# Fitting a nanobody to a TlpA family disulfide reductase

This site asks a binder to cover hydrocarbon and accommodate charge at once. On the target, a TlpA family protein disulfide reductase from Micrococcales, strands bearing valine, isoleucine and phenylalanine lie among arginine, lysine and glutamine side chains. The binder is a 122-residue nanobody. All structures and binding outcomes here are computed, not measured.

Target sequence: MTTDHPGKVVVVNVWASWCGPCRKEAPDLAAASRDTAKTARFVGLNIRDDREAAQAFTRAFKTPYPSIFDPEGKQLVKFSGQLSTTAIPTTLVIDRAGRSAARITGPVDRDTLAALITDTANGK

Starting nanobody: EVQLQASGGGLVQAGGSLRLSCAASGSDIDDLIMAWYRQSPGKERELVAKSSVIFRKYADSVKGRFTISNDAAKNTVDLQMNSLKPEDTAVYYCNAEKLSWVGEPPTDDDVWGQGTQVTVSS

Predicted structure:
């Protein structure tokens, strides 16, 4: 029997450049990403936005991880039941087996997110 | 530009296992939406499993039996097929499409690998 568990925890952050709470959490996300770089991979999901505005956001906040450009929500709908097109920011934590482990609606705090990632990586 | 090579097919008894591999060249698999499709004679090609850096999706008929996984070091996407049934007999194809990234303009490169035959005997 082959068991595939080599992946990292995946953190998906749904955001837009015009979203005030997204700007508020951006430094905490960047810090949490660096704190957990060995155990987690961060990927942004930029929705309902303009590419140039989204690029300006990532430069301004020095976002250390890439974001998928998804202005019409085509990638977002693949998370049906887990993510909403109207609830941003939202952070989804996916365990090493690819299962949704946590969903946070609203801005995240660096230390709280890093602890959640660590717990998820450890199977909690 | 992106090229895909599928391998790992073969003949197996019902209840057995096979592992398919799709090697990508010309792009990092983390920039791709990778998928496995299958087609039986006289039927339409159907999605089996799809994977990207943010999601995995499976057809209902294979959930719990098949697992898609990425290997960034080998630049491959694999399909582990367990508890195989005669109904899984088909030519299996891998497919790749590039993700659209905020930091880079997209290219429209949807590509298919050559098929690999899977035959499950009863």
């Amino acid at each position: 029997m082959t068991t595939d568990h080599p992946g990292k925890v995946v953190v998906v952050n749904v955001w837009a450049s015009w979203c005030g709470p997204c700007r508020k959490e951006a430094p905490d996300l960047a810090a949490a990403s660096r704190d957990t770089a060995k155990t987690a991979r961060f990927v942004g999901l930029n929705i309902r936005d303009d590419r140039e505005a989204a690029q300006a956001f990532t430069r301004a906040f020095k976002t250390p991880y890439p974001s998928i450009f998804d202005p019409e929500g085509k990638q977002l709908v693949k998370f049906s039941g887990q993510l909403s097109t109207t609830a941003i920011p939202t952070t989804l934590v996916i365990d090493r087996a690819g299962r949704s482990a946590a969903r946070i609606t609203g801005p995240v705090d660096r230390d709280t997110l890093a602890a959640l990632i660590t717990d998820t990586a450890n199977g909690k | 530009e992106v090229q895909l090579q599928a391998s790992g097919g073969g003949l197996v008894q019902a209840g057995g296992s096979l592992r398919l591999s799709c090697a990508a060249s010309g792009s990092d698999i983390d920039d791709l939406i990778m998928a496995w499709y299958r087609q039986s004679p006289g039927k339409e090609r159907e999605l089996v499993a799809k994977s990207s850096v943010i999601f995995r999706k499976y057809a209902d008929s294979v959930k719990g039996r098949f697992t898609i996984s990425n290997d960034a070091a080998k630049n491959t996407v694999d399909l582990q097929m367990n508890s195989l049934k005669p109904e899984d007999t088909a030519v299996y194809y891998c497919n790749a499409e590039k993700l659209s990234w905020v930091g880079e303009p997209p290219t429209d490169d949807d590509v298919w690998g050559q098929g690999t035959q899977v035959t499950v005997s009863s």

Numbering is sequential along each chain and follows no antibody scheme. Initially, the binder's CDR1 meets target Arg41, CDR2 covers target Val12, Val43 and Phe79, and CDR3 pairs its backbone with target Ser67 and Phe69. Each trial makes substitutions in the incumbent, the best design so far.

## Ile33Tyr/Val53Gly

With Ile33Tyr/Val53Gly, the binder likely ranks alongside the incumbent, which stays. In CDR1, position 33 loses its faint contact with target Gln75 and Lys78; in CDR2, glycine gives up valine's contact with target Val43. The binder repositions and also loses its Asp30 salt bridge to target Arg41. The contacts do not explain why these losses cost so little.

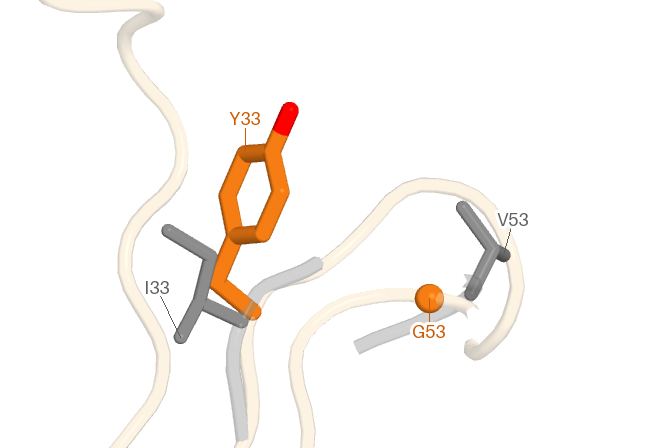
Ile33Tyr/Val53Gly, with the old binder overlaid on the new pose and no target residue near enough to draw; close-ups show old side chains gray, new ones orange and target residues blue. Each close-up shows one of several predicted models, with close polar atoms joined by dashes; the text counts only contacts that most of the models share.

## Asp30Leu/Phe55Trp

The predicted affinity of Asp30Leu/Phe55Trp is higher, and it becomes the incumbent. Leu30 in CDR1 still lies against target Arg41, without the salt bridge. Trp55 in CDR2 keeps phenylalanine's contact with target Lys78 and adds a hydrogen bond to target Gln75, which an indole NH allows and a phenyl ring does not. Neither substitution can take sole credit.

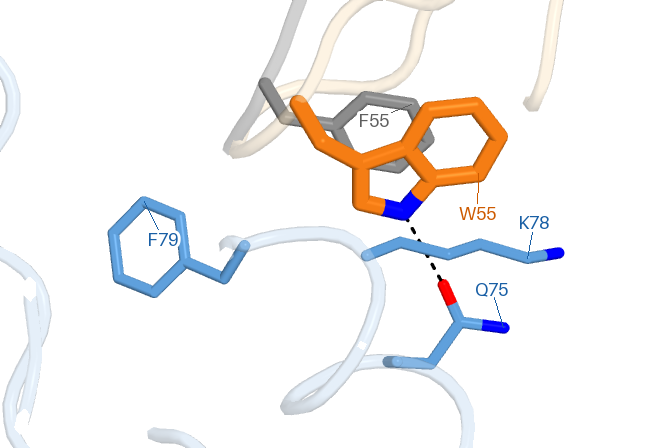
Phe55Trp with target Gln75, Lys78 and Phe79.

## Asp31Ile

In the modelled complex, Asp31Ile enhances affinity and is carried forward. This CDR1 residue trades a salt bridge with target Arg41 for nonpolar contact with target Ile68. The binder resettles: its Leu30 reaches target Val10, its Ile54 leaves target Leu45 and Ile68 for Gln75, and its framework Ala72 forms a backbone hydrogen bond to target Arg41. The gain may owe as much to this new seating as to isoleucine itself.

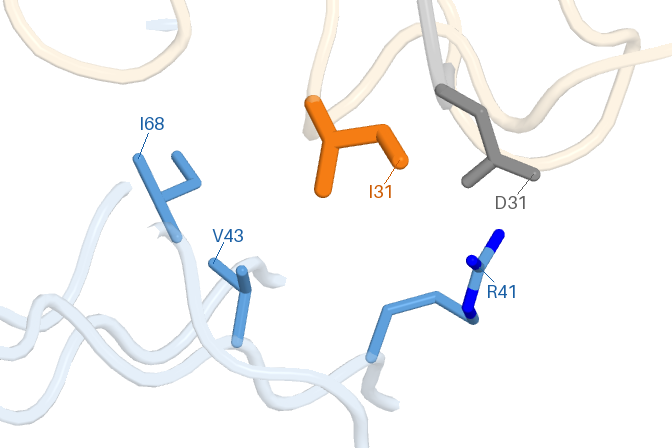
Asp31Ile with target Arg41, Val43 and Ile68.

## Asp28Leu/Gly103Tyr

In simulations, Asp28Leu/Gly103Tyr is predicted to bind far less favorably than the incumbent and is dropped. Asp28 in CDR1 holds a salt bridge to target Arg41, whereas leucine finds no lasting partner. Tyr103 in CDR3 adds hydrogen bonds to target Arg59 and the Gln55 backbone, but the binder moves and loses the contacts just gained by Leu30, Ile54 and Ala72. The missing charge is a plausible cause, though tyrosine may contribute.

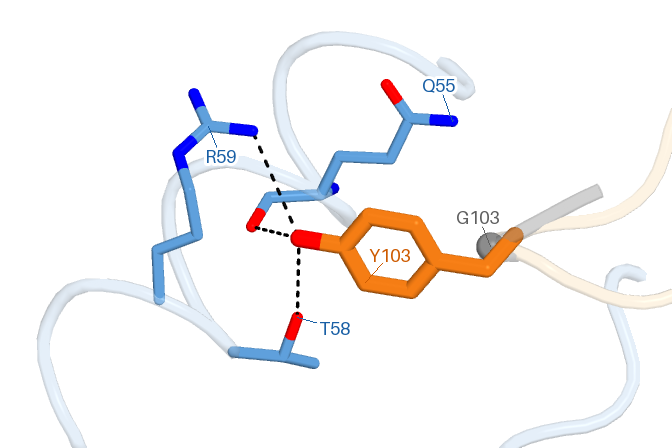
Gly103Tyr with target Gln55, Thr58 and Arg59.

## Trp55Leu

Computationally, Trp55Leu binds unfavorably compared with the incumbent. Tryptophan lies against target Lys78 and Phe79 and hydrogen-bonds to Gln75; leucine only grazes this patch and has no side-chain donor. Neighboring CDR2 residues gain nonpolar contacts, apparently too little to replace the ring.

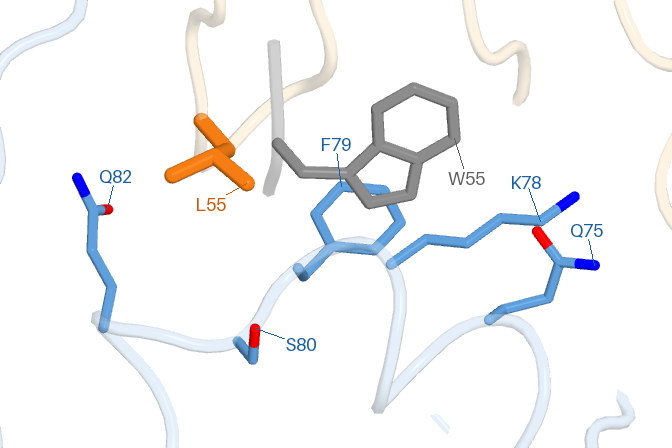
Trp55Leu with target Gln75, Lys78, Phe79, Ser80 and Gln82.

## Gly103Asp

Gly103Asp is predicted to be about as good a binder as the incumbent, so glycine stays. Glycine skims target Gln55, and aspartate only skims Gln55 and Thr58. The position seems peripheral enough to accept a small acid without benefiting from it.

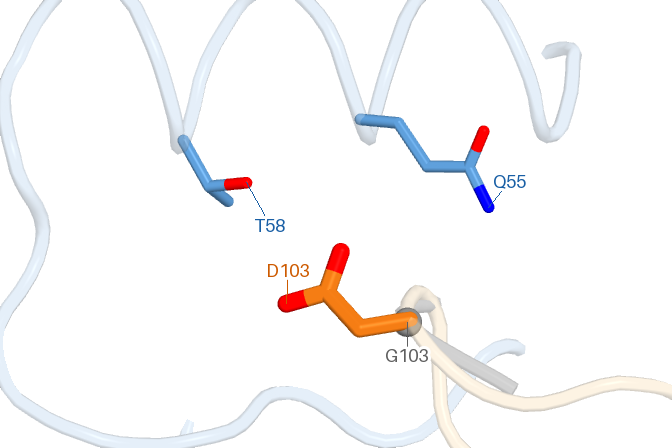
Gly103Asp with target Gln55 and Thr58.

## Asp28Gln

With Asp28Gln, the binder likely ranks below the incumbent. Neutral glutamine cannot keep the salt bridge to target Arg41 and makes no stable contact. The binder again moves off the contacts gained with Asp31Ile, and its Lys57 approaches the like-charged target Lys78. Since leucine also loses this seating, the carboxylate probably helps hold it.

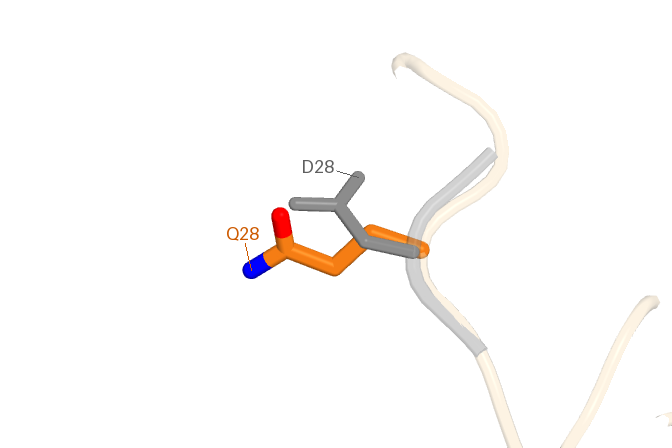
Asp28Gln, with the old binder overlaid on the new pose and no target residue near enough to draw.

## Ile54Phe/Val102Met

The computed affinity of Ile54Phe/Val102Met is far lower than the incumbent's. In CDR2, Phe54 keeps target Val12, Gln75 and Phe79 but exchanges Leu76 for Leu45 and Ile68. In CDR3, Met102 retains all of valine's partners, including the backbone pairing with target Ser67. Binder Leu30 leaves target Val10. Larger side chains may fit poorly, but the contacts neither explain so large a loss nor single out either substitution.

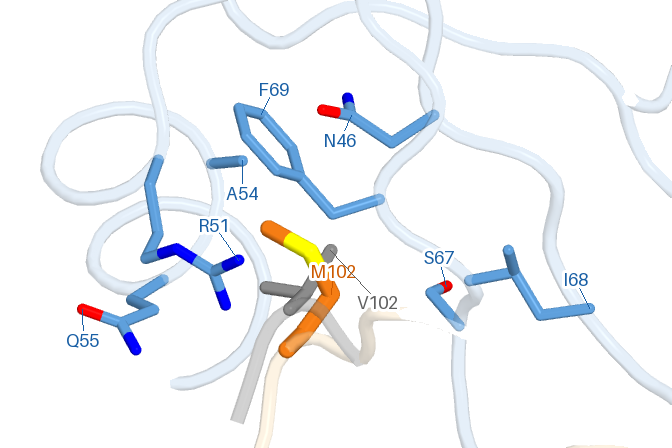
Val102Met with target Asn46, Arg51, Ala54, Gln55, Ser67, Ile68 and Phe69.

## Ser100Tyr

Ser100Tyr is affinity-neutral in the modelled complex and is not kept. This CDR3 position loses serine's hydrogen bond to target Arg51 but preserves its backbone pairing with target Phe69, suggesting that the main chain matters more than the hydroxyl.

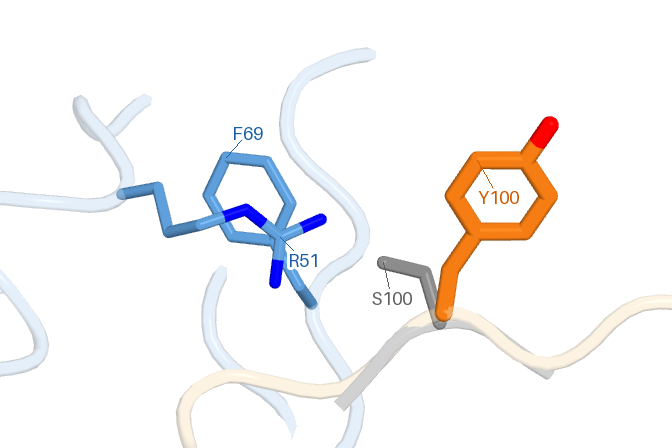
Ser100Tyr with target Arg51 and Phe69.

## Arg56Gln

In simulations, Arg56Gln is predicted to bind less favorably than the incumbent. Arg56 in CDR2 only brushes target Gly98, and glutamine has no persistent partner. So small a change in contacts does not explain the loss.

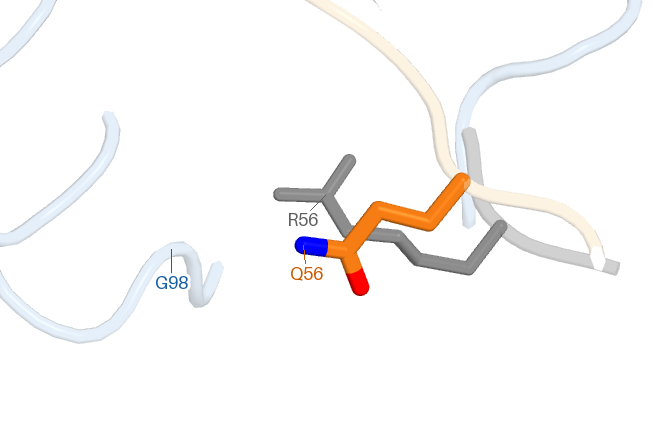
Arg56Gln with target Gly98.

## Trp55Arg/Gly103Lys

Computationally, Trp55Arg/Gly103Lys fares far worse than the incumbent. Arg55 gives up the hydrogen bond to target Gln75 and sits loosely by target Lys78 and Phe79, while Lys103 hardly reaches target Gln55. A new salt bridge from binder Glu97 to target Lys78 does not compensate. Losing the indole and adding positive charge near basic target residues could both hurt.

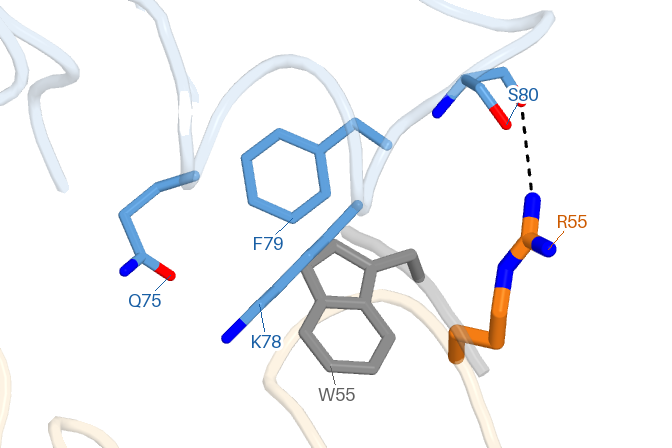
Trp55Arg with target Gln75, Lys78, Phe79 and Ser80.

## Ser100Ile

Ser100Ile is expected to bind about as well as the incumbent, which stays. Isoleucine exchanges the hydrogen bond to target Arg51 for nonpolar contact with target Phe69. As with tyrosine, the backbone pairing survives, which probably accounts for the tolerance.

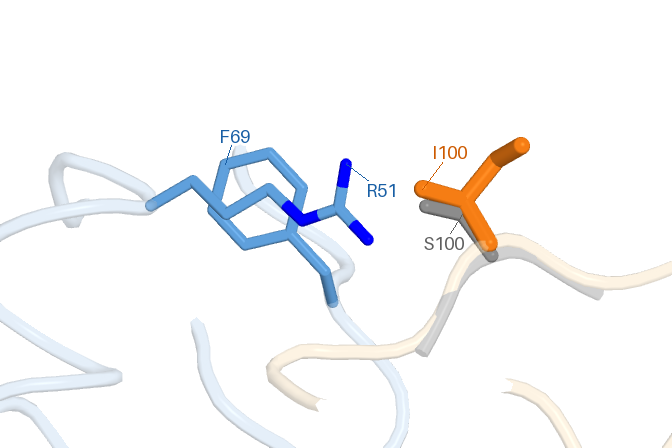
Ser100Ile with target Arg51 and Phe69.

## Trp55Val

With Trp55Val, the binder likely ranks below the incumbent. Valine touches target Phe79 but loses Gln75 and Lys78, and the binder slips from its seating. Together with leucine, this suggests that hydrophobicity alone cannot replace a broad ring bearing a donor.

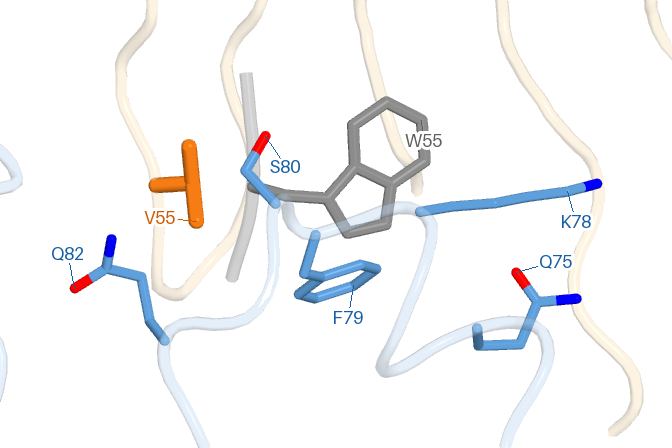
Trp55Val with target Gln75, Lys78, Phe79, Ser80 and Gln82.

## Trp101Leu

The predicted affinity of Trp101Leu is far higher, making it the incumbent. In the preceding design, this CDR3 tryptophan offers only a backbone hydrogen bond to target Arg51. Leucine keeps that bond and adds contact with target Ile68. The smaller side chain may suit this seating better, although one added contact hardly explains the size of the gain.

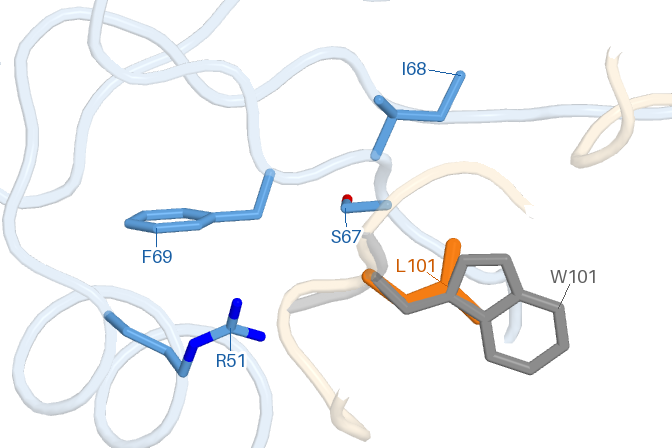
Trp101Leu with target Arg51, Ser67, Ile68 and Phe69.

## Ile54Ala

In the modelled complex, Ile54Ala sharply reduces affinity, so isoleucine stays. Isoleucine spans target Val12, Gln75, Leu76 and Phe79; alanine reaches only Phe79 and Ile94. Binder Trp55 also loses its hydrogen bond to target Gln75. A methyl group probably underfills this hydrophobic patch and leaves its neighbor unsupported.

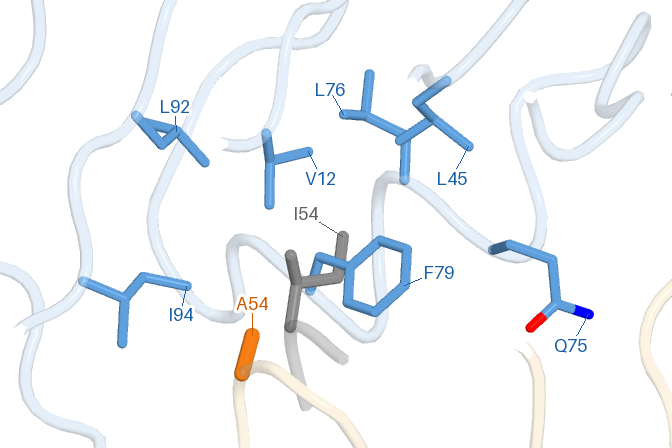
Ile54Ala with target Val12, Leu45, Gln75, Leu76, Phe79, Leu92 and Ile94.

## Ser100Gly

In simulations, Ser100Gly is expected to bind about as favorably as the incumbent and is not adopted. The hydrogen bond to target Arg51 disappears while the backbone pairing with target Phe69 persists. Like tyrosine and isoleucine, glycine points to a dispensable side chain here.

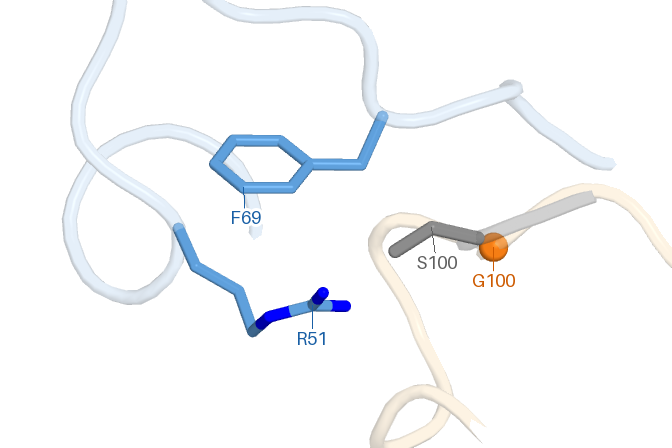
Ser100Gly with target Arg51 and Phe69.

## Glu104Asp

Computationally, Glu104Asp binds comparably to the incumbent, which is retained. Both acids at this CDR3 position make a backbone hydrogen bond to target Arg51, so shortening the side chain presumably changes little.

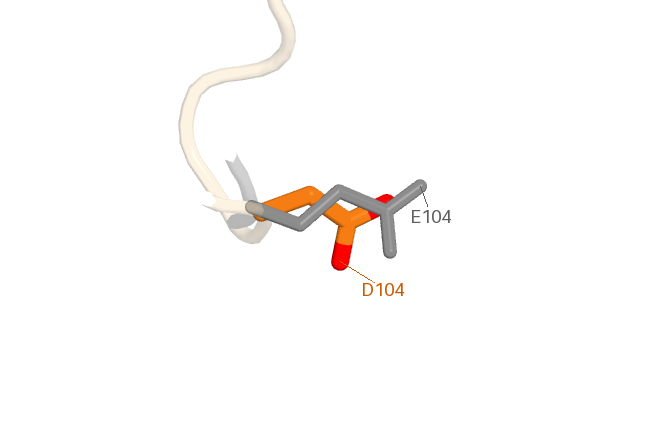
Glu104Asp, with no target residue near enough to draw.

## The resulting design

The best design overall carries Asp30Leu/Asp31Ile/Phe55Trp/Trp101Leu. It is predicted to bind far better than the starting nanobody, with a confidently modelled interface.

Final sequence: EVQLQASGGGLVQAGGSLRLSCAASGSDILILIMAWYRQSPGKERELVAKSSVIWRKYADSVKGRFTISNDAAKNTVDLQMNSLKPEDTAVYYCNAEKLSLVGEPPTDDDVWGQGTQVTVSS

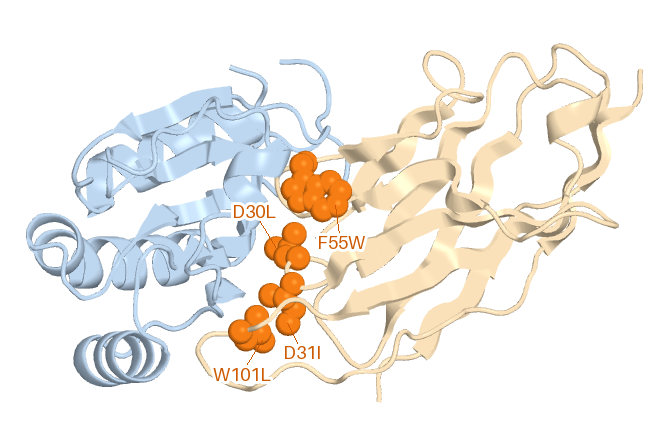
The final complex, with the target pale blue, the binder pale orange and side chains that differ from the start as orange spheres.

## What this target wants

In CDR1, the predictions favor an acid at position 28, facing target Arg41, followed by nonpolar residues. Leu30 lies against target Val10 and Arg41, though its own contribution is not isolated, and Ile31 ends up against target Pro66.

In CDR2, they favor isoleucine at 54 to fill the patch around target Val12, Leu76 and Phe79, and tryptophan at 55 to cover target Lys78 and hydrogen-bond to Gln75. Arginine is preferred to glutamine at 56, for unclear reasons.

In CDR3, they favor leucine over tryptophan at 101, beside target Ile68, and every trial preserves the backbone pairing of positions 100 and 102 with target Phe69 and Ser67. Position 100 accepts varied side chains, 103 accepts glycine or aspartate, and 104 takes either acid.

The predictions argue against neutralizing Asp28, shrinking Ile54 or replacing Trp55 with an aliphatic residue. Ile54Phe/Val102Met and Trp55Arg/Gly103Lys are also best avoided, although the penalty in each pair cannot be assigned to one substitution.